# Minibinder substitutions against TrbA

The target is conjugal transfer protein TrbA from Pasteurellaceae.

Target sequence: MPYQELIACNVYAIMQSKNISQNALASKMGVSKSTLSLFMNCKTSPRLEFLSKLAFALDTPLSNLFLPQNLDKQAKYYYINLLANKDTTPETNKTTVIIDLTPEQIRKLQTII

Starting minibinder: SLIKYLRFKRFIKIRRKAVKKQNKQDKRVFKVLRKEIKKYKKKGDKERLEFYQETYKSYKEDVKKRNKRLKRTDKLLEAELRKLLIKVIASS

Predicted starting complex, target first:
Amino acid sequence: MPYQELIACNVYAIMQSKNISQNALASKMGVSKSTLSLFMNCKTSPRLEFLSKLAFALDTPLSNLFLPQNLDKQAKYYYINLLANKDTTPETNKTTVIIDLTPEQIRKLQTII
Amino acid sequence: SLIKYLRFKRFIKIRRKAVKKQNKQDKRVFKVLRKEIKKYKKKGDKERLEFYQETYKSYKEDVKKRNKRLKRTDKLLEAELRKLLIKVIASS
């Protein structure tokens, strides 16, 4: 289903523009964090009811999820990463925070570890 | 202390593994972008070709900048690790 990546990318872009976290969105929808995560990674085949809940929680018309949006750089990268991961089995995550440290974070690191 | 040194050393090792995973992801992204560019160049679809070419250029530039930051961060972490090792040796 080639449009799943478009829908996930549109959801990502709306979440960024409205500053809505994945946890907050899952809570508003009444679904688990893992359920929403599987959708965002295009690992599920969502029914129309799920998409309607999603659009409602995002305060956006359902049609906006299906239409091409004017994507910023972050949304374009999200989309390309979905395409690049299409053939991978497990989701690898949770590493971004530790790789790009600020000088302030490095200075504080010795006090925490 | 030796425990602090070992924990910091382990952190650096875990971070380096995470950087390797990111580099592998970057390689997959570049492979897909080159594939899509070739596909839409052959089809003559100018709009989609431009989208993937701009995304390729932008992503390549951002990866280059990020990798410079990660290399600098790695050097700073190694310097801090050396300071910890010196303290361990000095207290032995």

All structures and outcomes here come from computed predictions of the interface, and no affinity has been measured.

## Contacts along both binder helices

R28F sharply lowers predicted affinity relative to the starting design. Arg28, on the binder's first helix, lies against target Thr88. With phenylalanine there, the model cannot place the binder reliably, so no new contacts can be read. A long, charged side chain may suit this polar loop better than a hydrophobic ring. The starting design remains the running best.

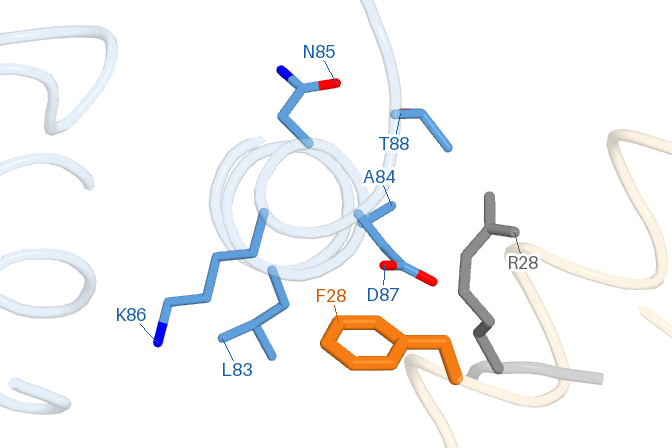
R28F near target Leu83 to Thr88, with the old side chain in gray, the new one in orange and target residues in blue. These views use one predicted model apiece and draw its polar contacts as dashes; the text follows the consensus of the predictions, so the two can differ.

F51Y + Y59A is far less likely to bind, by the model. On the binder's second helix, Phe51 originally meets target Lys76 and Tyr79, while Tyr59 rests on target Tyr77 and makes a backbone hydrogen bond with it. Adding a hydroxyl to one ring and removing the other leaves the binding position uncertain. Neither substitution can be blamed alone, and both are dropped.

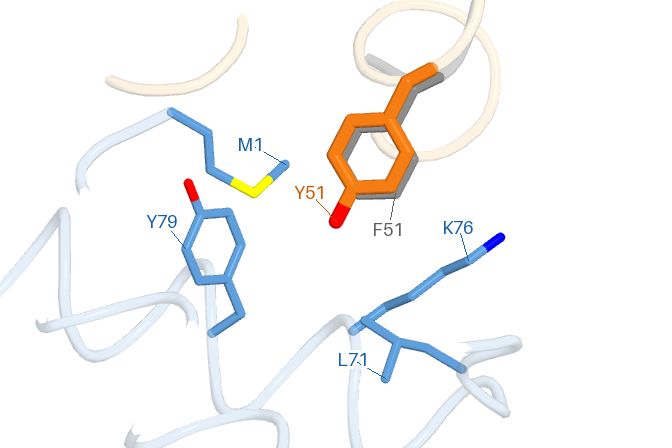
F51Y with target Met1, Leu71, Lys76 and Tyr79.

R15D + T55K is predicted to be very harmful. Binder Arg15 lies across target Ile98 and Ile99 and hydrogen-bonds to the latter's backbone, while binder Thr55 touches target Tyr77 and Ile80. The design has no dependable docked structure and is set aside. A short carboxylate and a new positive charge could each fit poorly against these largely nonpolar surfaces.

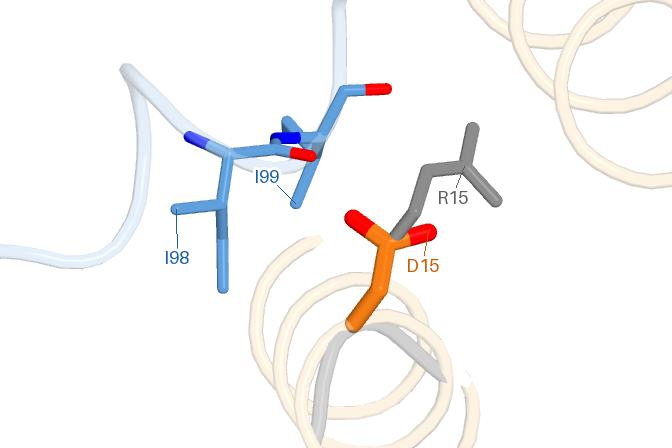
R15D, laid onto the earlier design's pose, beside target Ile98 and Ile99.

## The Ile99 segment and the Tyr77 helix

R15K leaves predicted affinity about the same. Lysine keeps the charge but only grazes target Ile99, giving up arginine's backbone hydrogen bond and its contact with target Ile98. Elsewhere, binder Phe11 and Leu76 lose contacts, and binder Tyr52 reaches target Tyr79. Arginine's particular interactions therefore seem dispensable, and the running best is unchanged.

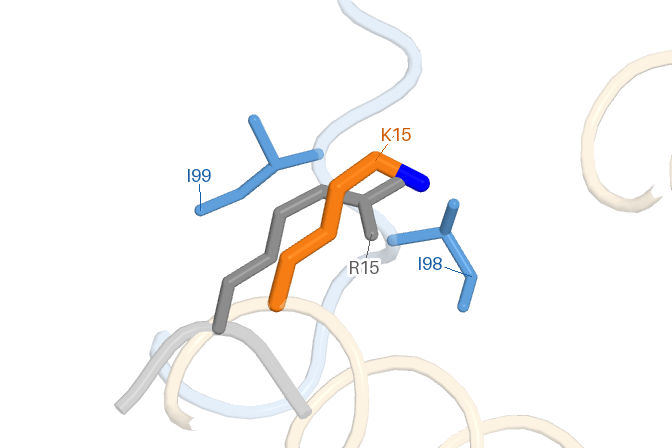
R15K beside target Ile98 and Ile99.

With R15W + T55I, the modelled interaction gets stronger. Binder Trp15 covers target Ile99 and retains the backbone hydrogen bond, though not the Ile98 contact. Binder Ile55 keeps threonine's partners, target Tyr77 and Ile80, and adds Lys76. Binder Ala18 and Gln22 also engage target Val97 and Ile99, respectively. Both substitutions supply nonpolar surface, a plausible reason for the gain, but their shares are unknown. The pair becomes the running best.

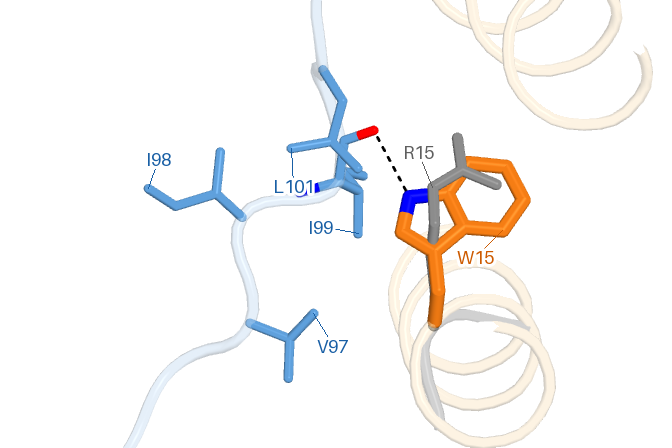
R15W with target Val97, Ile98, Ile99 and Leu101.

S58M increases predicted affinity. Binder Ser58 touches and hydrogen-bonds to target Tyr77. Methionine gives up those bonds but extends across target Lys73, Lys76 and Tyr77. The lysines' hydrocarbon stems and the tyrosine ring probably reward a flexible, nonpolar partner. Contacts also shift farther away, with binder Arg48 reaching target Pro68 and binder Leu33 leaving target Ile80. Met58 is carried forward.

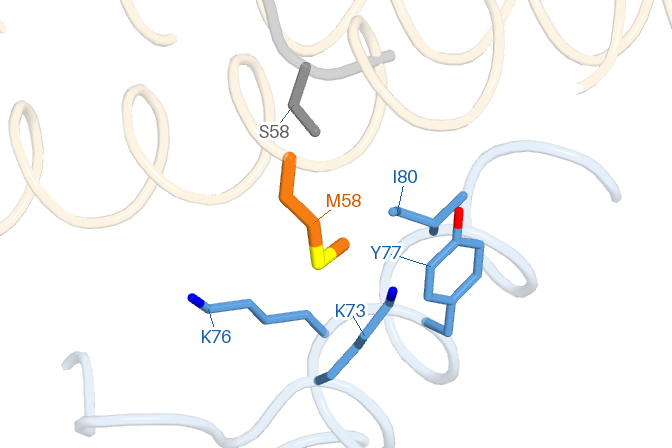
S58M with target Lys73, Lys76, Tyr77 and Ile80.

## Hydrophobic patches around Pro68, Ile106 and Ile80

F51Y, applied alone to this running best, is inferior by the score. Binder Phe51 now sits against target Leu6, Pro68 and Leu71, and tyrosine keeps the same partners. Its hydroxyl may be costly to accommodate in this nonpolar patch. Binder Glu36 also loses touch with target Pro2. Phe51 stays.

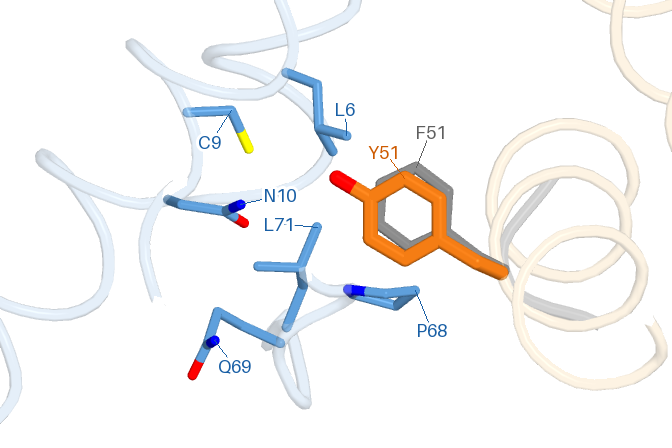
F51Y among target Leu6, Cys9, Asn10, Pro68, Gln69 and Leu71.

L76M is predicted to be harmless but offers no clear gain. At this position on the binder's second helix, leucine and methionine both contact target Pro103 and Ile106, suggesting that either nonpolar shape will serve. Binder Thr73 picks up target Leu101, and the running best keeps Leu76.

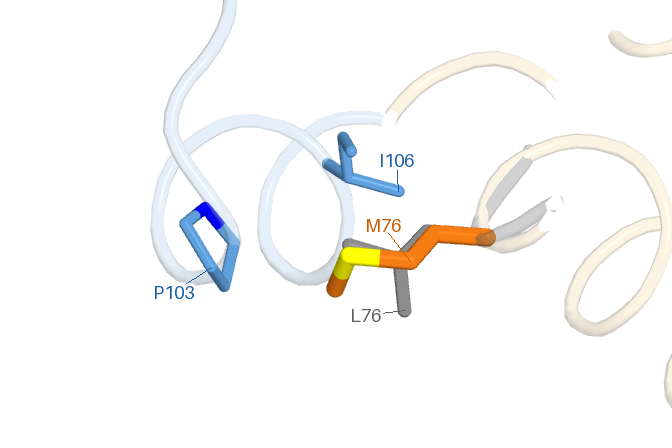
L76M against target Pro103 and Ile106.

F11A is superior by the score. Binder Phe11 contacts target Leu101, Leu109 and Ile113, whereas alanine contacts Ile106 and Leu109. Its neighbours on the first helix rearrange: Phe8 moves from target Gln110 to Arg107, Trp15 gains target Ile106, and Ala18 gains target Ile98. Removing the ring may let the helix settle more favorably, even though binder Arg7 and Glu80 lose interactions. This design becomes the running best.

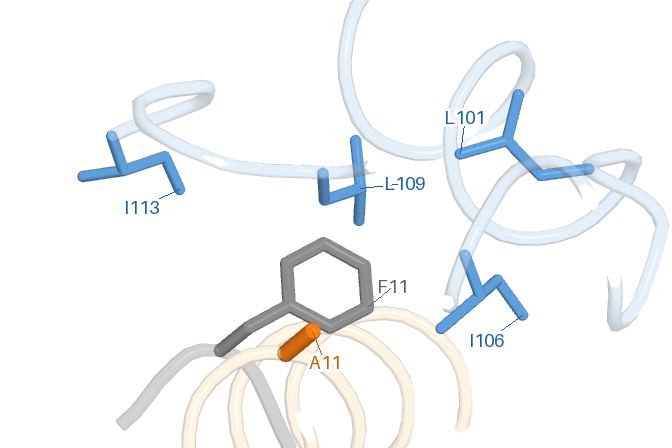
F11A with target Leu101, Ile106, Leu109 and Ile113.

Predicted affinity decreases steeply with I55F. Phenylalanine retains binder Ile55's current partners, target Lys76, Tyr79 and Ile80, and adds Leu71. Binder Tyr52 also forms a hydrogen bond to target Tyr79. These contacts do not explain the loss, although the ring may be too bulky for a site that accepts isoleucine. Ile55 is retained.

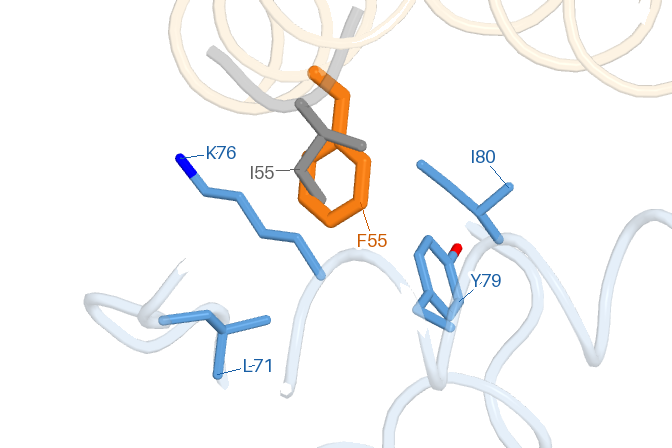
I55F with target Leu71, Lys76, Tyr79 and Ile80.

A18Q weakens the modelled interaction. Binder Ala18 fits against target Thr95 and Ile98, while glutamine touches Val97 instead. Binder Trp15 regains its backbone hydrogen bond to target Ile99 but loses its packing on Ile98 and Ile106, and binder Phe8 returns from target Arg107 to Gln110. The longer, polar side chain appears to undo part of the arrangement that came with F11A, and it is not kept.

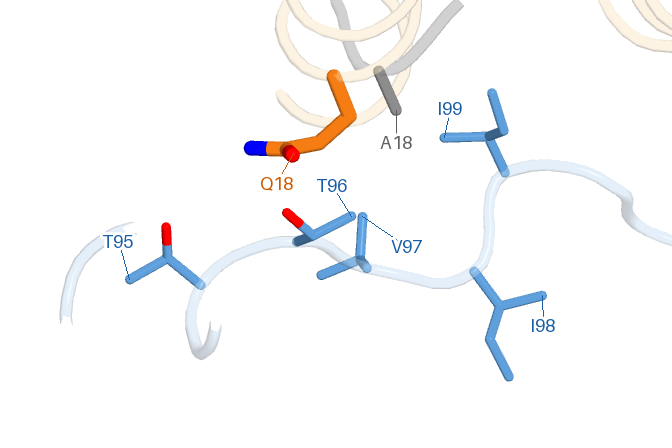
A18Q beside the target segment from Thr95 to Ile99.

A11L + I12V is about level with the running best by the score. Binder Leu11 keeps alanine's contacts with target Ile106 and Leu109 and adds Gln110 and Ile113. Binder Ile12 only brushes target Ile106, and valine has no consistent partner. Position 11 thus seems to have room for an aliphatic side chain, at least alongside Val12, but the extra contacts bring no net gain. Neither substitution is adopted.

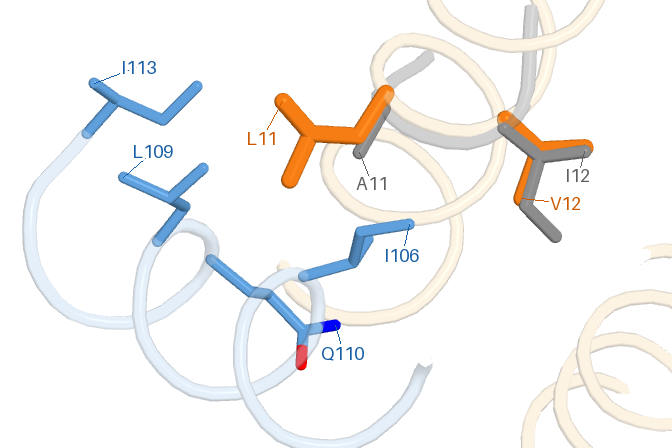
A11L + I12V with target Ile106, Leu109, Gln110 and Ile113.

F51Q makes the design less likely to bind, by the model. Glutamine stays against target Pro68 and Leu71 and adds a hydrogen bond to the backbone of Gln69, but loses phenylalanine's contact with Leu6. As with tyrosine, a polar group seems a poor exchange in this patch, so the binder keeps Phe51.

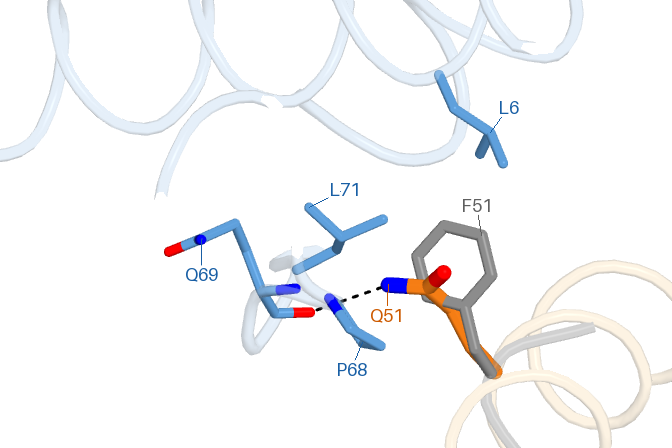
F51Q with target Leu6, Pro68, Gln69 and Leu71.

V29L is predicted to be strongly harmful. Val29, on the binder's first helix, nestles against target Ile80, Leu83 and Ala84. Leucine loses Leu83 despite being larger, while binder Phe51 and Tyr52 form new interactions with target Tyr79. The site may need valine's compact shape, with extra length displacing the surrounding packing. Val29 stays.

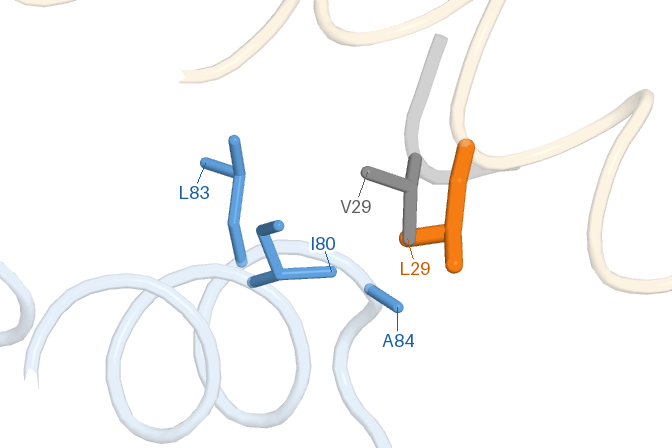
V29L against target Ile80, Leu83 and Ala84.

V29Y + F51Y is also far inferior by the score. Binder Tyr29 hydrogen-bonds to target Asn81 but, like leucine, loses Leu83. Binder Tyr51 exchanges target Leu6 for Tyr79, and binder Arg48 leaves target Pro68. The result fits both crowding at position 29 and the earlier penalty for F51Y, without separating them. The running best is unchanged.

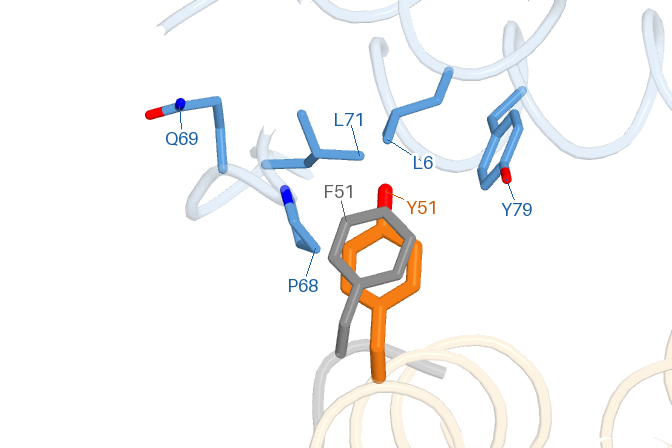
F51Y with target Leu6, Pro68, Gln69, Leu71 and Tyr79.

F51Y alone, now on the background carrying Ala11, decreases predicted affinity. The ring again keeps target Leu6, Pro68 and Leu71. Far from this site, binder Ala11 loses target Leu109 and binder Arg7 gains target Gln110. A penalty on both backgrounds supports the inference that the hydroxyl is unwelcome, and phenylalanine is kept.

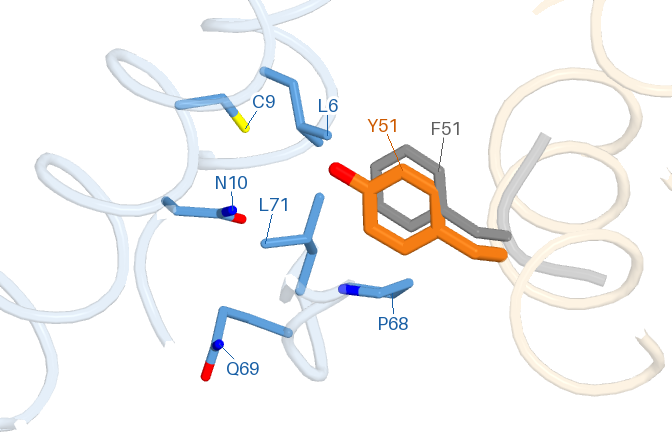
F51Y among target Leu6, Cys9, Asn10, Pro68, Gln69 and Leu71.

## The second helix against Ile99 and Tyr77

With L70Y, the modelled interaction gets weaker. Leucine and tyrosine at this binder position both lie against target Ile99, while binder Ala11 loses its contact with target Leu109. The local contacts give no clear cause, though a rigid ring may fit less well than an aliphatic chain. Leu70 is retained.

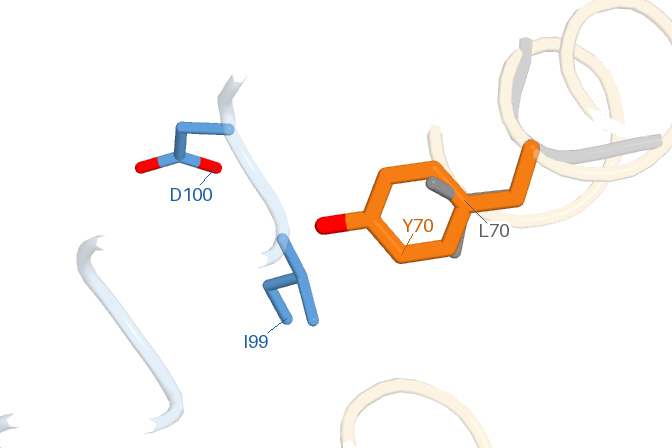
L70Y beside target Ile99 and Asp100.

I12Q + L70M has little effect on predicted affinity. Binder Gln12, like isoleucine, is only marginally in contact with target Ile106. Binder Met70 preserves the packing on target Ile99, and binder Lys21 gains target Thr95. This is consistent with a peripheral position 12 and an aliphatic preference at position 70. The pair is not carried forward.

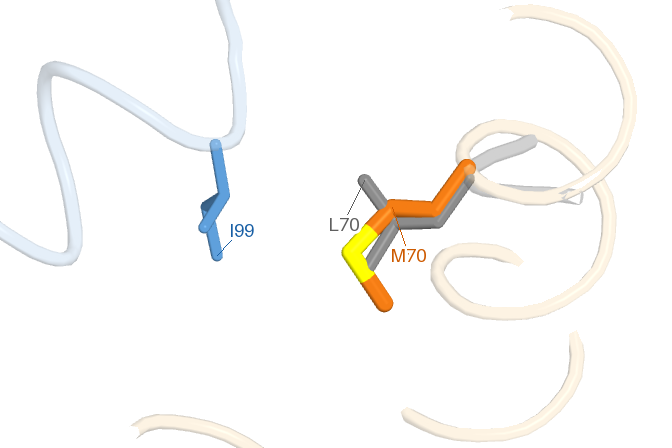
L70M against target Ile99.

Y59W is much less likely to bind, by the model. Tryptophan keeps binder Tyr59's partners, target Tyr77 and Ile80, but binder Val29 loses target Leu83. Binder Phe51 and Tyr52 form the same new interactions with target Tyr79 seen with V29L. The larger ring may force a similar unfavorable shift, and Tyr59 stays.

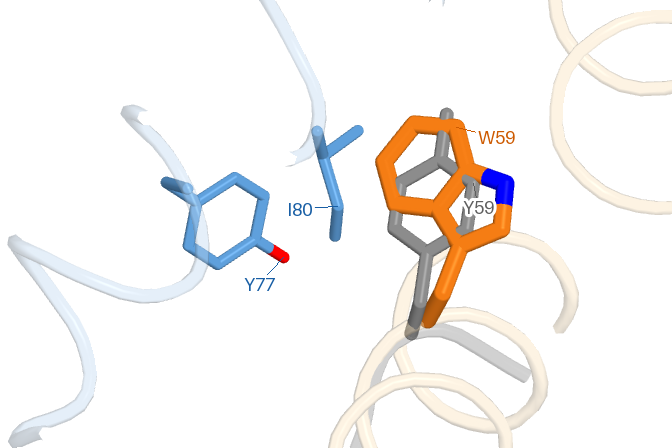
Y59W against target Tyr77 and Ile80.

## What the predictions favor

The best design overall carries F11A + R15W + T55I + S58M. It is far superior to the start by the score, and its interface is predicted with confidence.

Final sequence: SLIKYLRFKRAIKIWRKAVKKQNKQDKRVFKVLRKEIKKYKKKGDKERLEFYQEIYKMYKEDVKKRNKRLKRTDKLLEAELRKLLIKVIASS

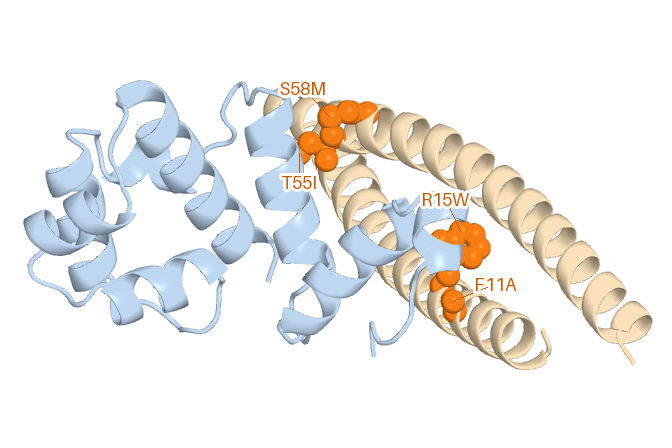
The final complex, with the target in pale blue, the binder in pale orange and side chains that differ from the start as orange spheres.

Along the target helix from Lys73 to Ala84, the predictions favor closely fitted, largely nonpolar side chains. The binder supplies compact Val29, branched Ile55, flexible Met58 and aromatic Tyr59. Binder Glu54 and Asp62 form salt bridges with target Lys76 and Lys73, respectively, although neither was varied. The neighbouring target patch of Leu6, Pro68 and Leu71 prefers phenylalanine at binder position 51 to tyrosine or glutamine.

Around target Ile98, Ile99 and Ile106, the model favors binder Trp15 (introduced together with Ile55), a small residue at position 18, and an aliphatic residue rather than phenylalanine at position 11. Leucine or methionine appears acceptable at binder positions 70 and 76, and position 12 seems permissive.

The predictions argue against enlarging binder Val29, Ile55 or Tyr59, placing glutamine at 18 or tyrosine at 70, and replacing Arg28 with phenylalanine. Added contacts are an unreliable guide: the hydrogen bond from binder Tyr52 to target Tyr79 appears only in designs with much lower predicted affinity. This target appears to reward nonpolar side chains sized to preserve the packing around them.